# Reading a nanobody interface against a DsrH family protein

The target, a DsrH family protein from Methanococcales: MTLFILLKSPFECNAIEVMEKLKDGNDGVLLAEDGIYYATTSNMRNKLRELHYKIYAMENDAHARGFETIEETELIDYDTAVDLIMEKYNQVITL

The starting binder, a nanobody (VHH): QVQLVETGGGLVQAGGSLRLSCAASGNVFGIVIGGWYRQAPGKQRELVAAIDDRGRTLYADSVQGRFTISRDNAKNAVYLQMNSLTPEDTAVYFCNAVIRVSASNPRNYEYWGQGTQVTVSS

A model of the two together, with the target as the first chain:
């Protein structure tokens, strides 16, 4: 199980193509910084869902960008992010 | 409190052009992301084009080079110029936007228009 961390906007680069090539089981995606826009751009959120990624987003980055909630996305704090990185997933890849 | 209103749909012959407009009205302080989606009978709704607040664009492969998305920030509007239309472009076209609804606090919400029919005849 891989956790993909996305820091850049989908309007800047398309990380989903790389994630598909590296997919390994029940993978997750953690959206941070401008990566938040993967869950707030309808087609990108839908692609992540269709590929069966669990979608997480850093709460502080979502709030800073004006999103109190994000559809089909679990907003998490730093403590939860550490638990995902250290305990839940076997590999972490930042894109 | 925010409404997206599409205009510019209709019937056009193959090879023709249409320009769709989407105006955001109500409590609108900016468009963070604008986009056009389409749905043909019996198909899933698909992205046609999207544009962010820096003017960066995304297009479906099927429309690349034929369609151009643009925005007018002063009018809170998003446009889709559709050239070289084919019968396969026949669909209901929906405006989609993430709208900033507060001047002082960034509050962003997603909205959909009601859709406008585009029909391309042979």
């Amino acid at each position: 199980m891989t956790l993909f961390i996305l820091l850049k906007s989908p309007f800047e680069c398309n990380a989903i193509e790389v994630m598909e090539k590296l997919k390994d089981g029940n993978d997750g995606v953690l959206l941070a910084e401008d990566g938040i826009y993967y869950a707030t751009t309808s087609n990108m959120r839908n692609k992540l869902r269709e590929l069966h990624y669990k979608i997480y987003a850093m709460e502080n980055d979502a709030h800073a960008r004006g999103f109190e909630t994000i559809e089909e996305t679990e907003l998490i704090d730093y403590d939860t992010a550490v638990d995902l990185i250290m305990e839940k997933y076997n590999q972490v890849i930042t894109l | 409190q925010v409404q997206l209103v599409e205009t510019g749909g209709g019937l056009v012959q193959a090879g023709g052009s249409l320009r769709l407009s989407c105006a955001a009205s109500g409590n609108v302080f900016g468009i963070v992301i604008g986009g056009w989606y389409r749905q043909a009978p019996g198909k899933q709704r698909e992205l046609v084009a999207a544009i962010d607040d820096r003017g960066r664009t995304l297009y479906a492969d099927s429309v690349q080079g034929r369609f151009t998305i643009s925005r007018d920030n002063a009018k809170n509007a998003v446009y889709l110029q559709m050239n070289s239309l084919t019968p396969e472009d026949t669909a209901v076209y929906f405006c989609n936007a993430v709208i900033r609804v507060s001047a002082s606090n960034p509050r962003n919400y997603e909205y959909w228009g009601q859709g406008t029919q585009v029909t391309v005849s042979s």

Residues are numbered sequentially along each chain, without an antibody numbering scheme. The site on the target includes loop residues S9 to E12, a mostly helical stretch from D34 to R45, and a mostly loop stretch from R65 to E71. All structures here are models, and every binding outcome is a prediction drawn from them, not a measurement.

Each step mutates the baseline, meaning the best design so far, and is compared with it.

## CDR2, CDR3 and the target's loops

Problem: Binder T57, in CDR2, only grazes target F11. What does T57→N do?

Solution: It brings a large predicted loss, and the baseline stays. N57 makes no lasting contact with the target. Losing so faint a touch hardly explains the result; the β-branched threonine may help shape the strand between binder R56 and L58, which both meet F11.

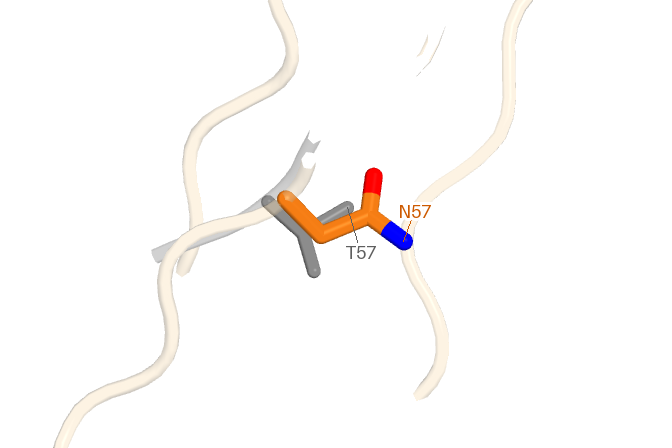
T57→N, with the old side chain gray and the new one orange; target residues are blue in the close-ups, but none is near enough to appear here. The close-ups each come from a single predicted structure, whose polar contacts are dashed; the discussion ignores those that don't recur across predictions.

Problem: In CDR3, binder P106 rests against target G66. How does P106→M fare?

Solution: The variant is predicted to bind more weakly and is dropped. M106 does not hold the contact, and framework Y37 of the binder loses its packing against target S42. Proline restricts the backbone, so a flexible methionine probably positions the loop less well.

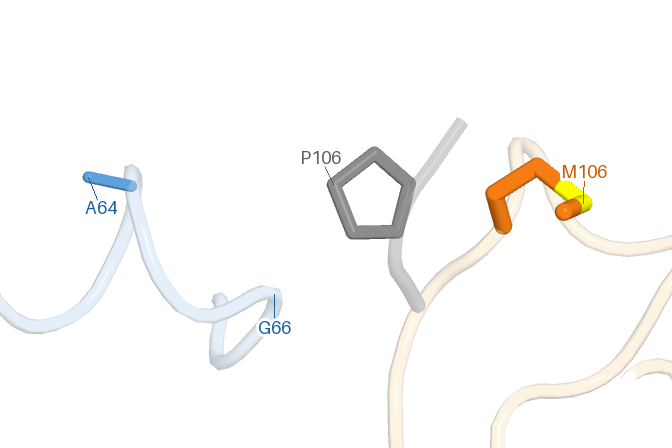
P106→M beside target A64 and G66.

Problem: Binder D52, in CDR2, lies against the ring of target F11. What follows from D52→L?

Solution: Computed binding goes down sharply, so D52 stays. The binder shifts, and L52 meets target Y37 instead. Binder I33 trades F11 for target F67, which V32 also reaches, while L47 moves onto F11. Binder Y37 loses target S42 and its hydrogen bond to the N43 backbone. Leucine might seem a natural partner for an aromatic ring, but the smaller, polar aspartate apparently suits the original seating better.

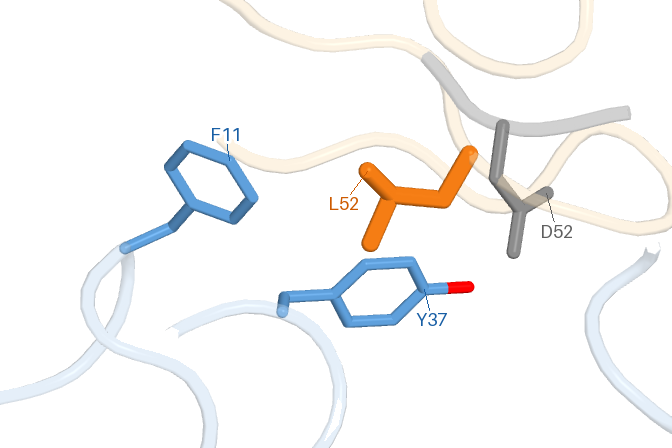
D52→L with target F11 and Y37, the old binder laid onto the new pose.

Problem: Binder Y109, in CDR3, brushes target E68. What happens when Y109→G removes its side chain?

Solution: Predicted binding is weaker, and the mutation is discarded. G109 has no stable contact, and binder Y37 now hydrogen-bonds to target S42 instead of packing against it. Since tyrosine touched so little, the cost may come from glycine loosening CDR3.

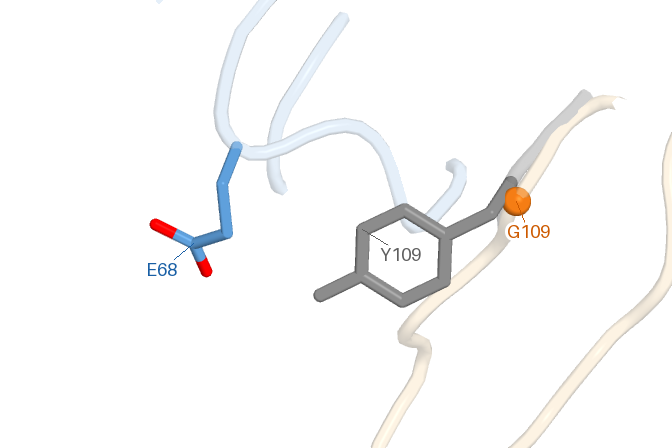
Y109→G near target E68.

Problem: Binder L58, in CDR2, presses against target F11. How does the aromatic substitution L58→Y turn out?

Solution: It is predicted to impair binding severely and is not kept. The model cannot place this variant with confidence, so its contacts are unknown. A plausible reading is that a rigid ring needs more room than leucine leaves beside F11.

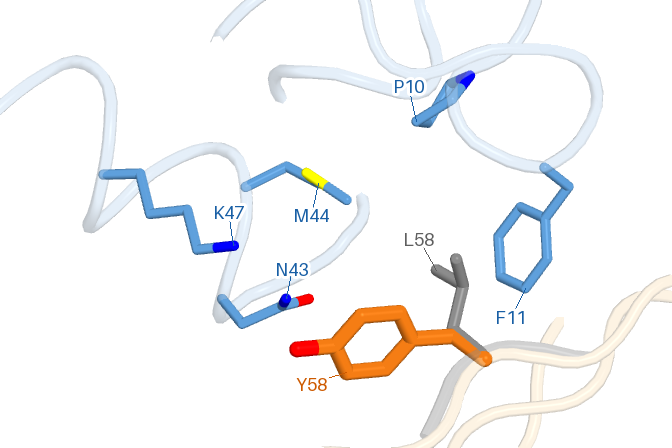
L58→Y laid onto the earlier pose, with target P10, F11, N43, M44 and K47.

Problem: Return to binder Y109 and its light touch on target E68. What does Y109→I do?

Solution: Predicted binding is essentially unchanged, and the baseline keeps tyrosine. Like glycine, I109 makes no lasting target contact, so that touch seems dispensable. The comparison suggests that a bulky side chain here supports the loop, and that it need not be aromatic in this baseline.

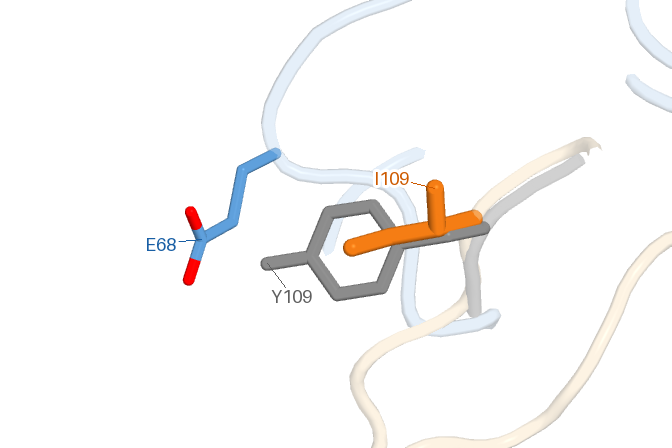
Y109→I near target E68.

## Around target G66 and F11

Problem: Binder N108, in CDR3, hydrogen-bonds to the backbone of target R65, shares a backbone-to-backbone hydrogen bond with G66, and lies against G66 and F67. What comes of N108→L?

Solution: The result is a large predicted loss, so asparagine stays. No reliable pose emerges. Leucine is similar in size but has no side-chain hydrogen-bonding groups, and it is probably a poor neighbor for this exposed stretch of polar backbone.

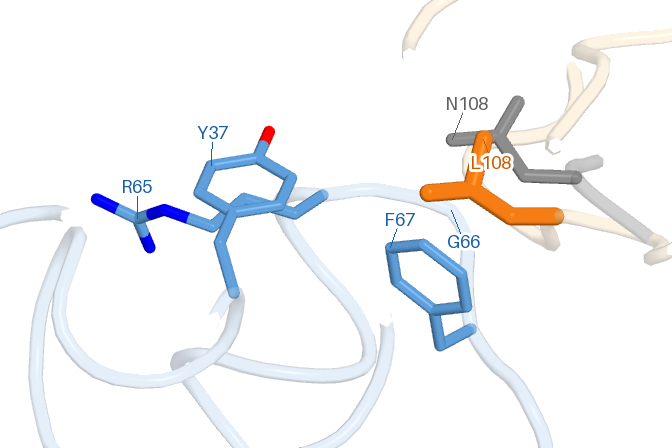
N108→L laid onto the earlier pose, with target Y37, R65, G66 and F67.

Problem: Binder R56, in CDR2, leans on target F11. What is the effect of R56→K, which keeps the positive charge?

Solution: Computed binding goes down, and arginine is retained. K56 still meets F11, and binder R54 gains a salt bridge to target E12. The contacts alone do not explain the decline. Arginine's flat guanidinium group may lie against an aromatic ring better than lysine's compact amine does.

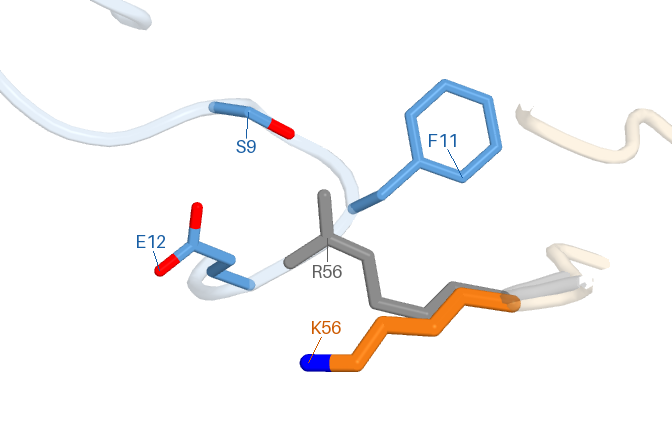
R56→K with target S9, F11 and E12.

Problem: Binder P106 sits against target G66. How does placing a charge there with P106→K turn out?

Solution: This variant is predicted to bind far more weakly and is set aside. Its position on the target is uncertain. As with methionine, the proline's constraint is gone, and a positive charge near target R65 might add to the cost.

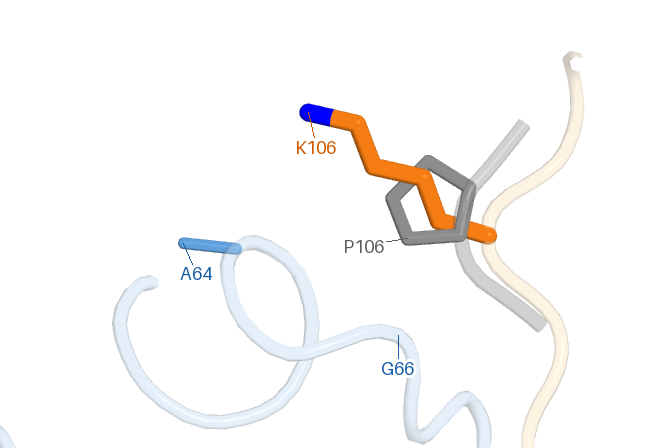
P106→K beside target A64 and G66.

Problem: Consider binder R56 on target F11 again. What does the hydrophobic replacement R56→L do?

Solution: Predicted binding is much weaker, leaving the baseline as it was. L56 still touches F11, and the salt bridge from binder R54 to target E12 appears again. Arginine ranks above lysine, and leucine suffers the larger loss, which suggests that both a positive charge and arginine's shape suit this spot near the acidic E12.

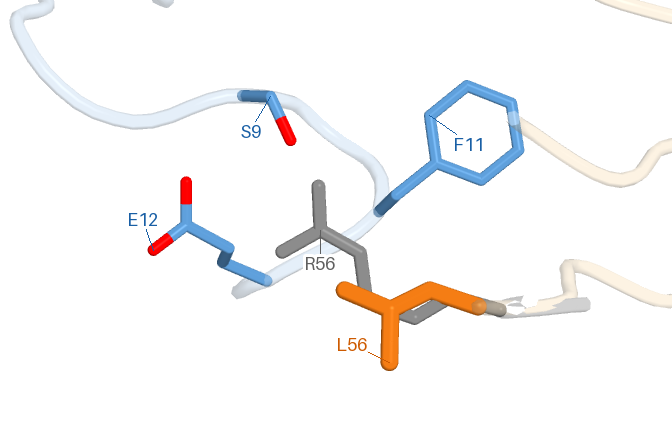
R56→L with target S9, F11 and E12.

Problem: What if binder P106, against target G66, takes a β-branched side chain through P106→I?

Solution: The mutation is predicted to impair binding and is not adopted. I106 does preserve the contact with G66. Since methionine, lysine and isoleucine all fall short, proline's value probably lies in the loop shape it enforces more than in the contact itself.

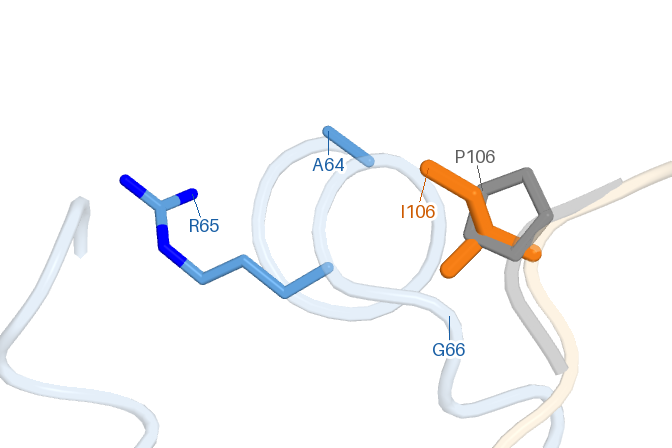
P106→I with target A64, R65 and G66.

Problem: Binder G30, in CDR1, has no regular contact with the target. What does G30→I produce?

Solution: It produces a large predicted loss, and glycine stays. The model finds no convincing placement, and no lost contact at this position accounts for that. Glycine can adopt backbone angles that isoleucine cannot, so the mutation may distort the loop leading to binder I33.

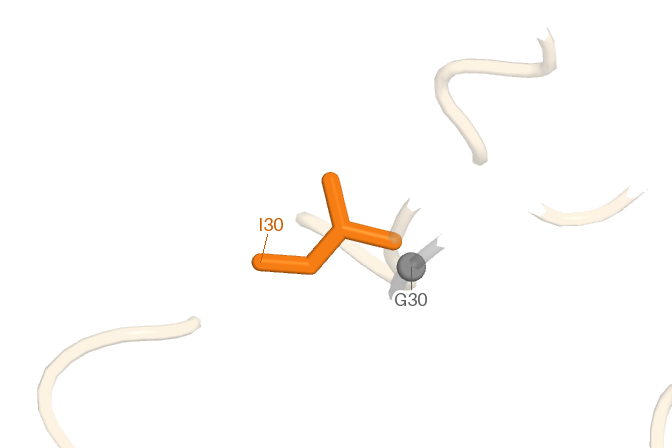
G30→I laid onto the earlier pose, with no target residue close enough to draw.

Problem: Binder L58 adjoins target F11. How does L58→W fare?

Solution: Computed binding falls steeply, so leucine remains. W58 still meets F11, but the surrounding contacts change. Binder L47 moves from target N43 to F11, R56 forms a salt bridge with target D34, and E110 hydrogen-bonds to the backbone of target S42. Binder Y37 loses its packing on S42 and its bond to the N43 backbone. Taken with tyrosine, this suggests that large rings crowd position 58, and that new polar contacts do not compensate.

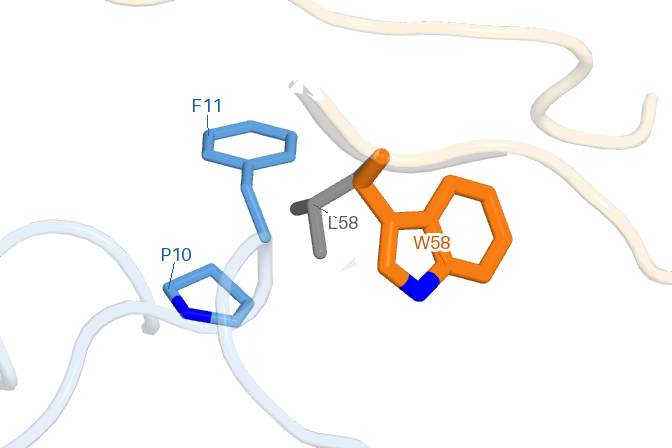
L58→W with target P10 and F11, the old binder laid onto the new pose.

## CDR3 and the residues beside F11

Problem: Binder V101, in CDR3, makes no lasting target contact. What does V101→P do?

Solution: The variant is predicted to bind more tightly and becomes the baseline. P101 settles against target G66 and F67. Binder I33 gains target T41, R56 gains E12, and V98 gains T40. Meanwhile binder Y37 loses its packing on target S42 and its bond to the N43 backbone, and L47 leaves N43. Proline probably sets a useful bend in CDR3 while offering a compact nonpolar ring to the target loop.

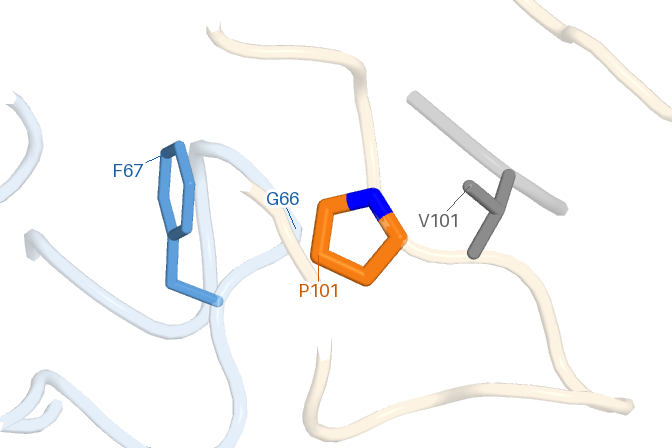
V101→P with target G66 and F67, the old binder laid onto the new pose.

Problem: In this baseline, binder I33 of CDR1 touches target F11, Y37 and T41. What is the effect of I33→T?

Solution: Predicted binding is far weaker, and isoleucine is kept. No dependable pose is found. Threonine retains the β-branch but is smaller and polar, so it likely fills the space beside the two aromatic rings poorly.

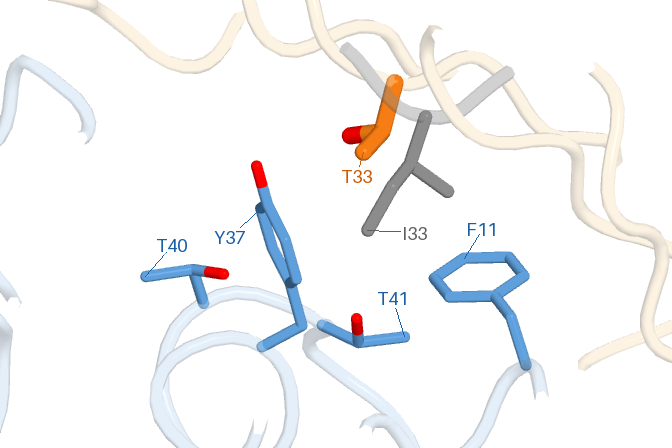
I33→T with target F11, Y37, T40 and T41.

Problem: Binder I51, in CDR2, makes only glancing contact with target F11. How does I51→T turn out?

Solution: It is predicted to impair binding greatly and is dropped. The model again cannot settle on a placement. The faint contact explains little, but this position usually faces into a nanobody's core, where a polar residue could unsettle neighboring A50 and D52.

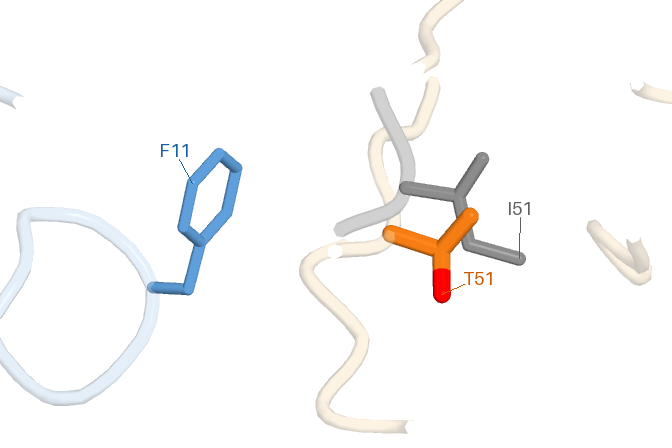
I51→T near target F11.

Problem: With P101 in place, binder N108 no longer has a stable target contact. What follows from N108→Q?

Solution: There is a predicted gain, and Q108 joins P101 in the baseline. Glutamine makes no lasting target contact either, so direct contacts do not explain the result. Unlike leucine, it keeps a polar amide, and its extra length may suit the loop's new arrangement. Leucine was tried on a different baseline, however, so the comparison is loose.

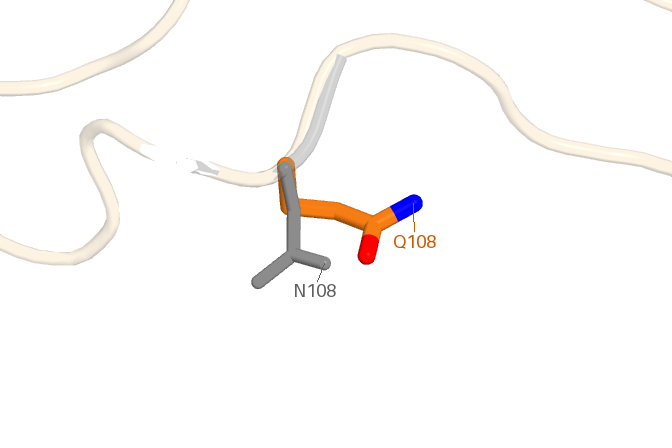
N108→Q, with no target residue close enough to draw.

Problem: Binder A103, in CDR3, has no regular contact with the target. What does A103→P do?

Solution: Computed binding stays about level, and the baseline keeps alanine. P103 also stays clear of the target. The loop seems to tolerate proline here, but unlike P101 it brings no new packing.

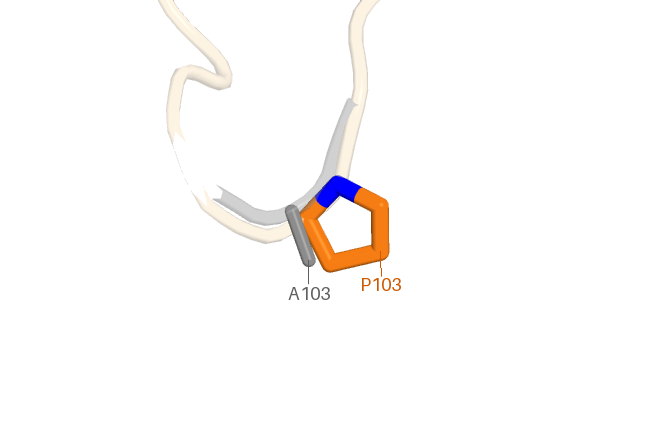
A103→P, with no target residue close enough to draw.

## What the target wants

The best design carries V101→P / N108→Q: QVQLVETGGGLVQAGGSLRLSCAASGNVFGIVIGGWYRQAPGKQRELVAAIDDRGRTLYADSVQGRFTISRDNAKNAVYLQMNSLTPEDTAVYFCNAVIRPSASNPRQYEYWGQGTQVTVSS

It is predicted to bind more tightly than the starting nanobody, and its modelled interface is moderately confident.

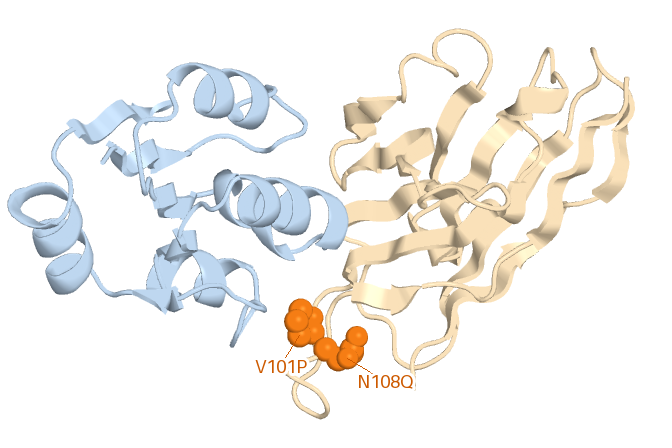
The whole final complex, with the target pale blue, the binder pale orange and the side chains that differ from the start as orange spheres.

Target F11 is surrounded by binder I33, A50, D52, R56 and L58. The predictions favor hydrophobic isoleucine at 33, which also reaches target Y37 and T41, small polar aspartate at 52, arginine at 56, and leucine over a large ring at 58. In the final model, binder R56 and R54 form salt bridges with target E12 and D34, respectively.

CDR3 covers the other patch. Binder V98 meets target T40, T41 and F67, P101 meets G66 and F67, and P106 now lies against E68. Binder Y109 contacts T40, F67 and I70 and hydrogen-bonds to the E71 backbone, so its earlier tolerance of isoleucine may no longer hold. Binder E110 hydrogen-bonds to target S42. Here the predictions favor prolines at 101 and 106, a bulky residue at 109, and a polar amide at 108, with glutamine preferred once P101 is present.

They disfavor leucine at 52, 56 or 108, aromatic rings at 58, threonine at 33, glycine at 109, and each replacement tried for P106. They also favor preserving binder G30, I51 and T57, which touch the target little or not at all but probably shape the loops that do.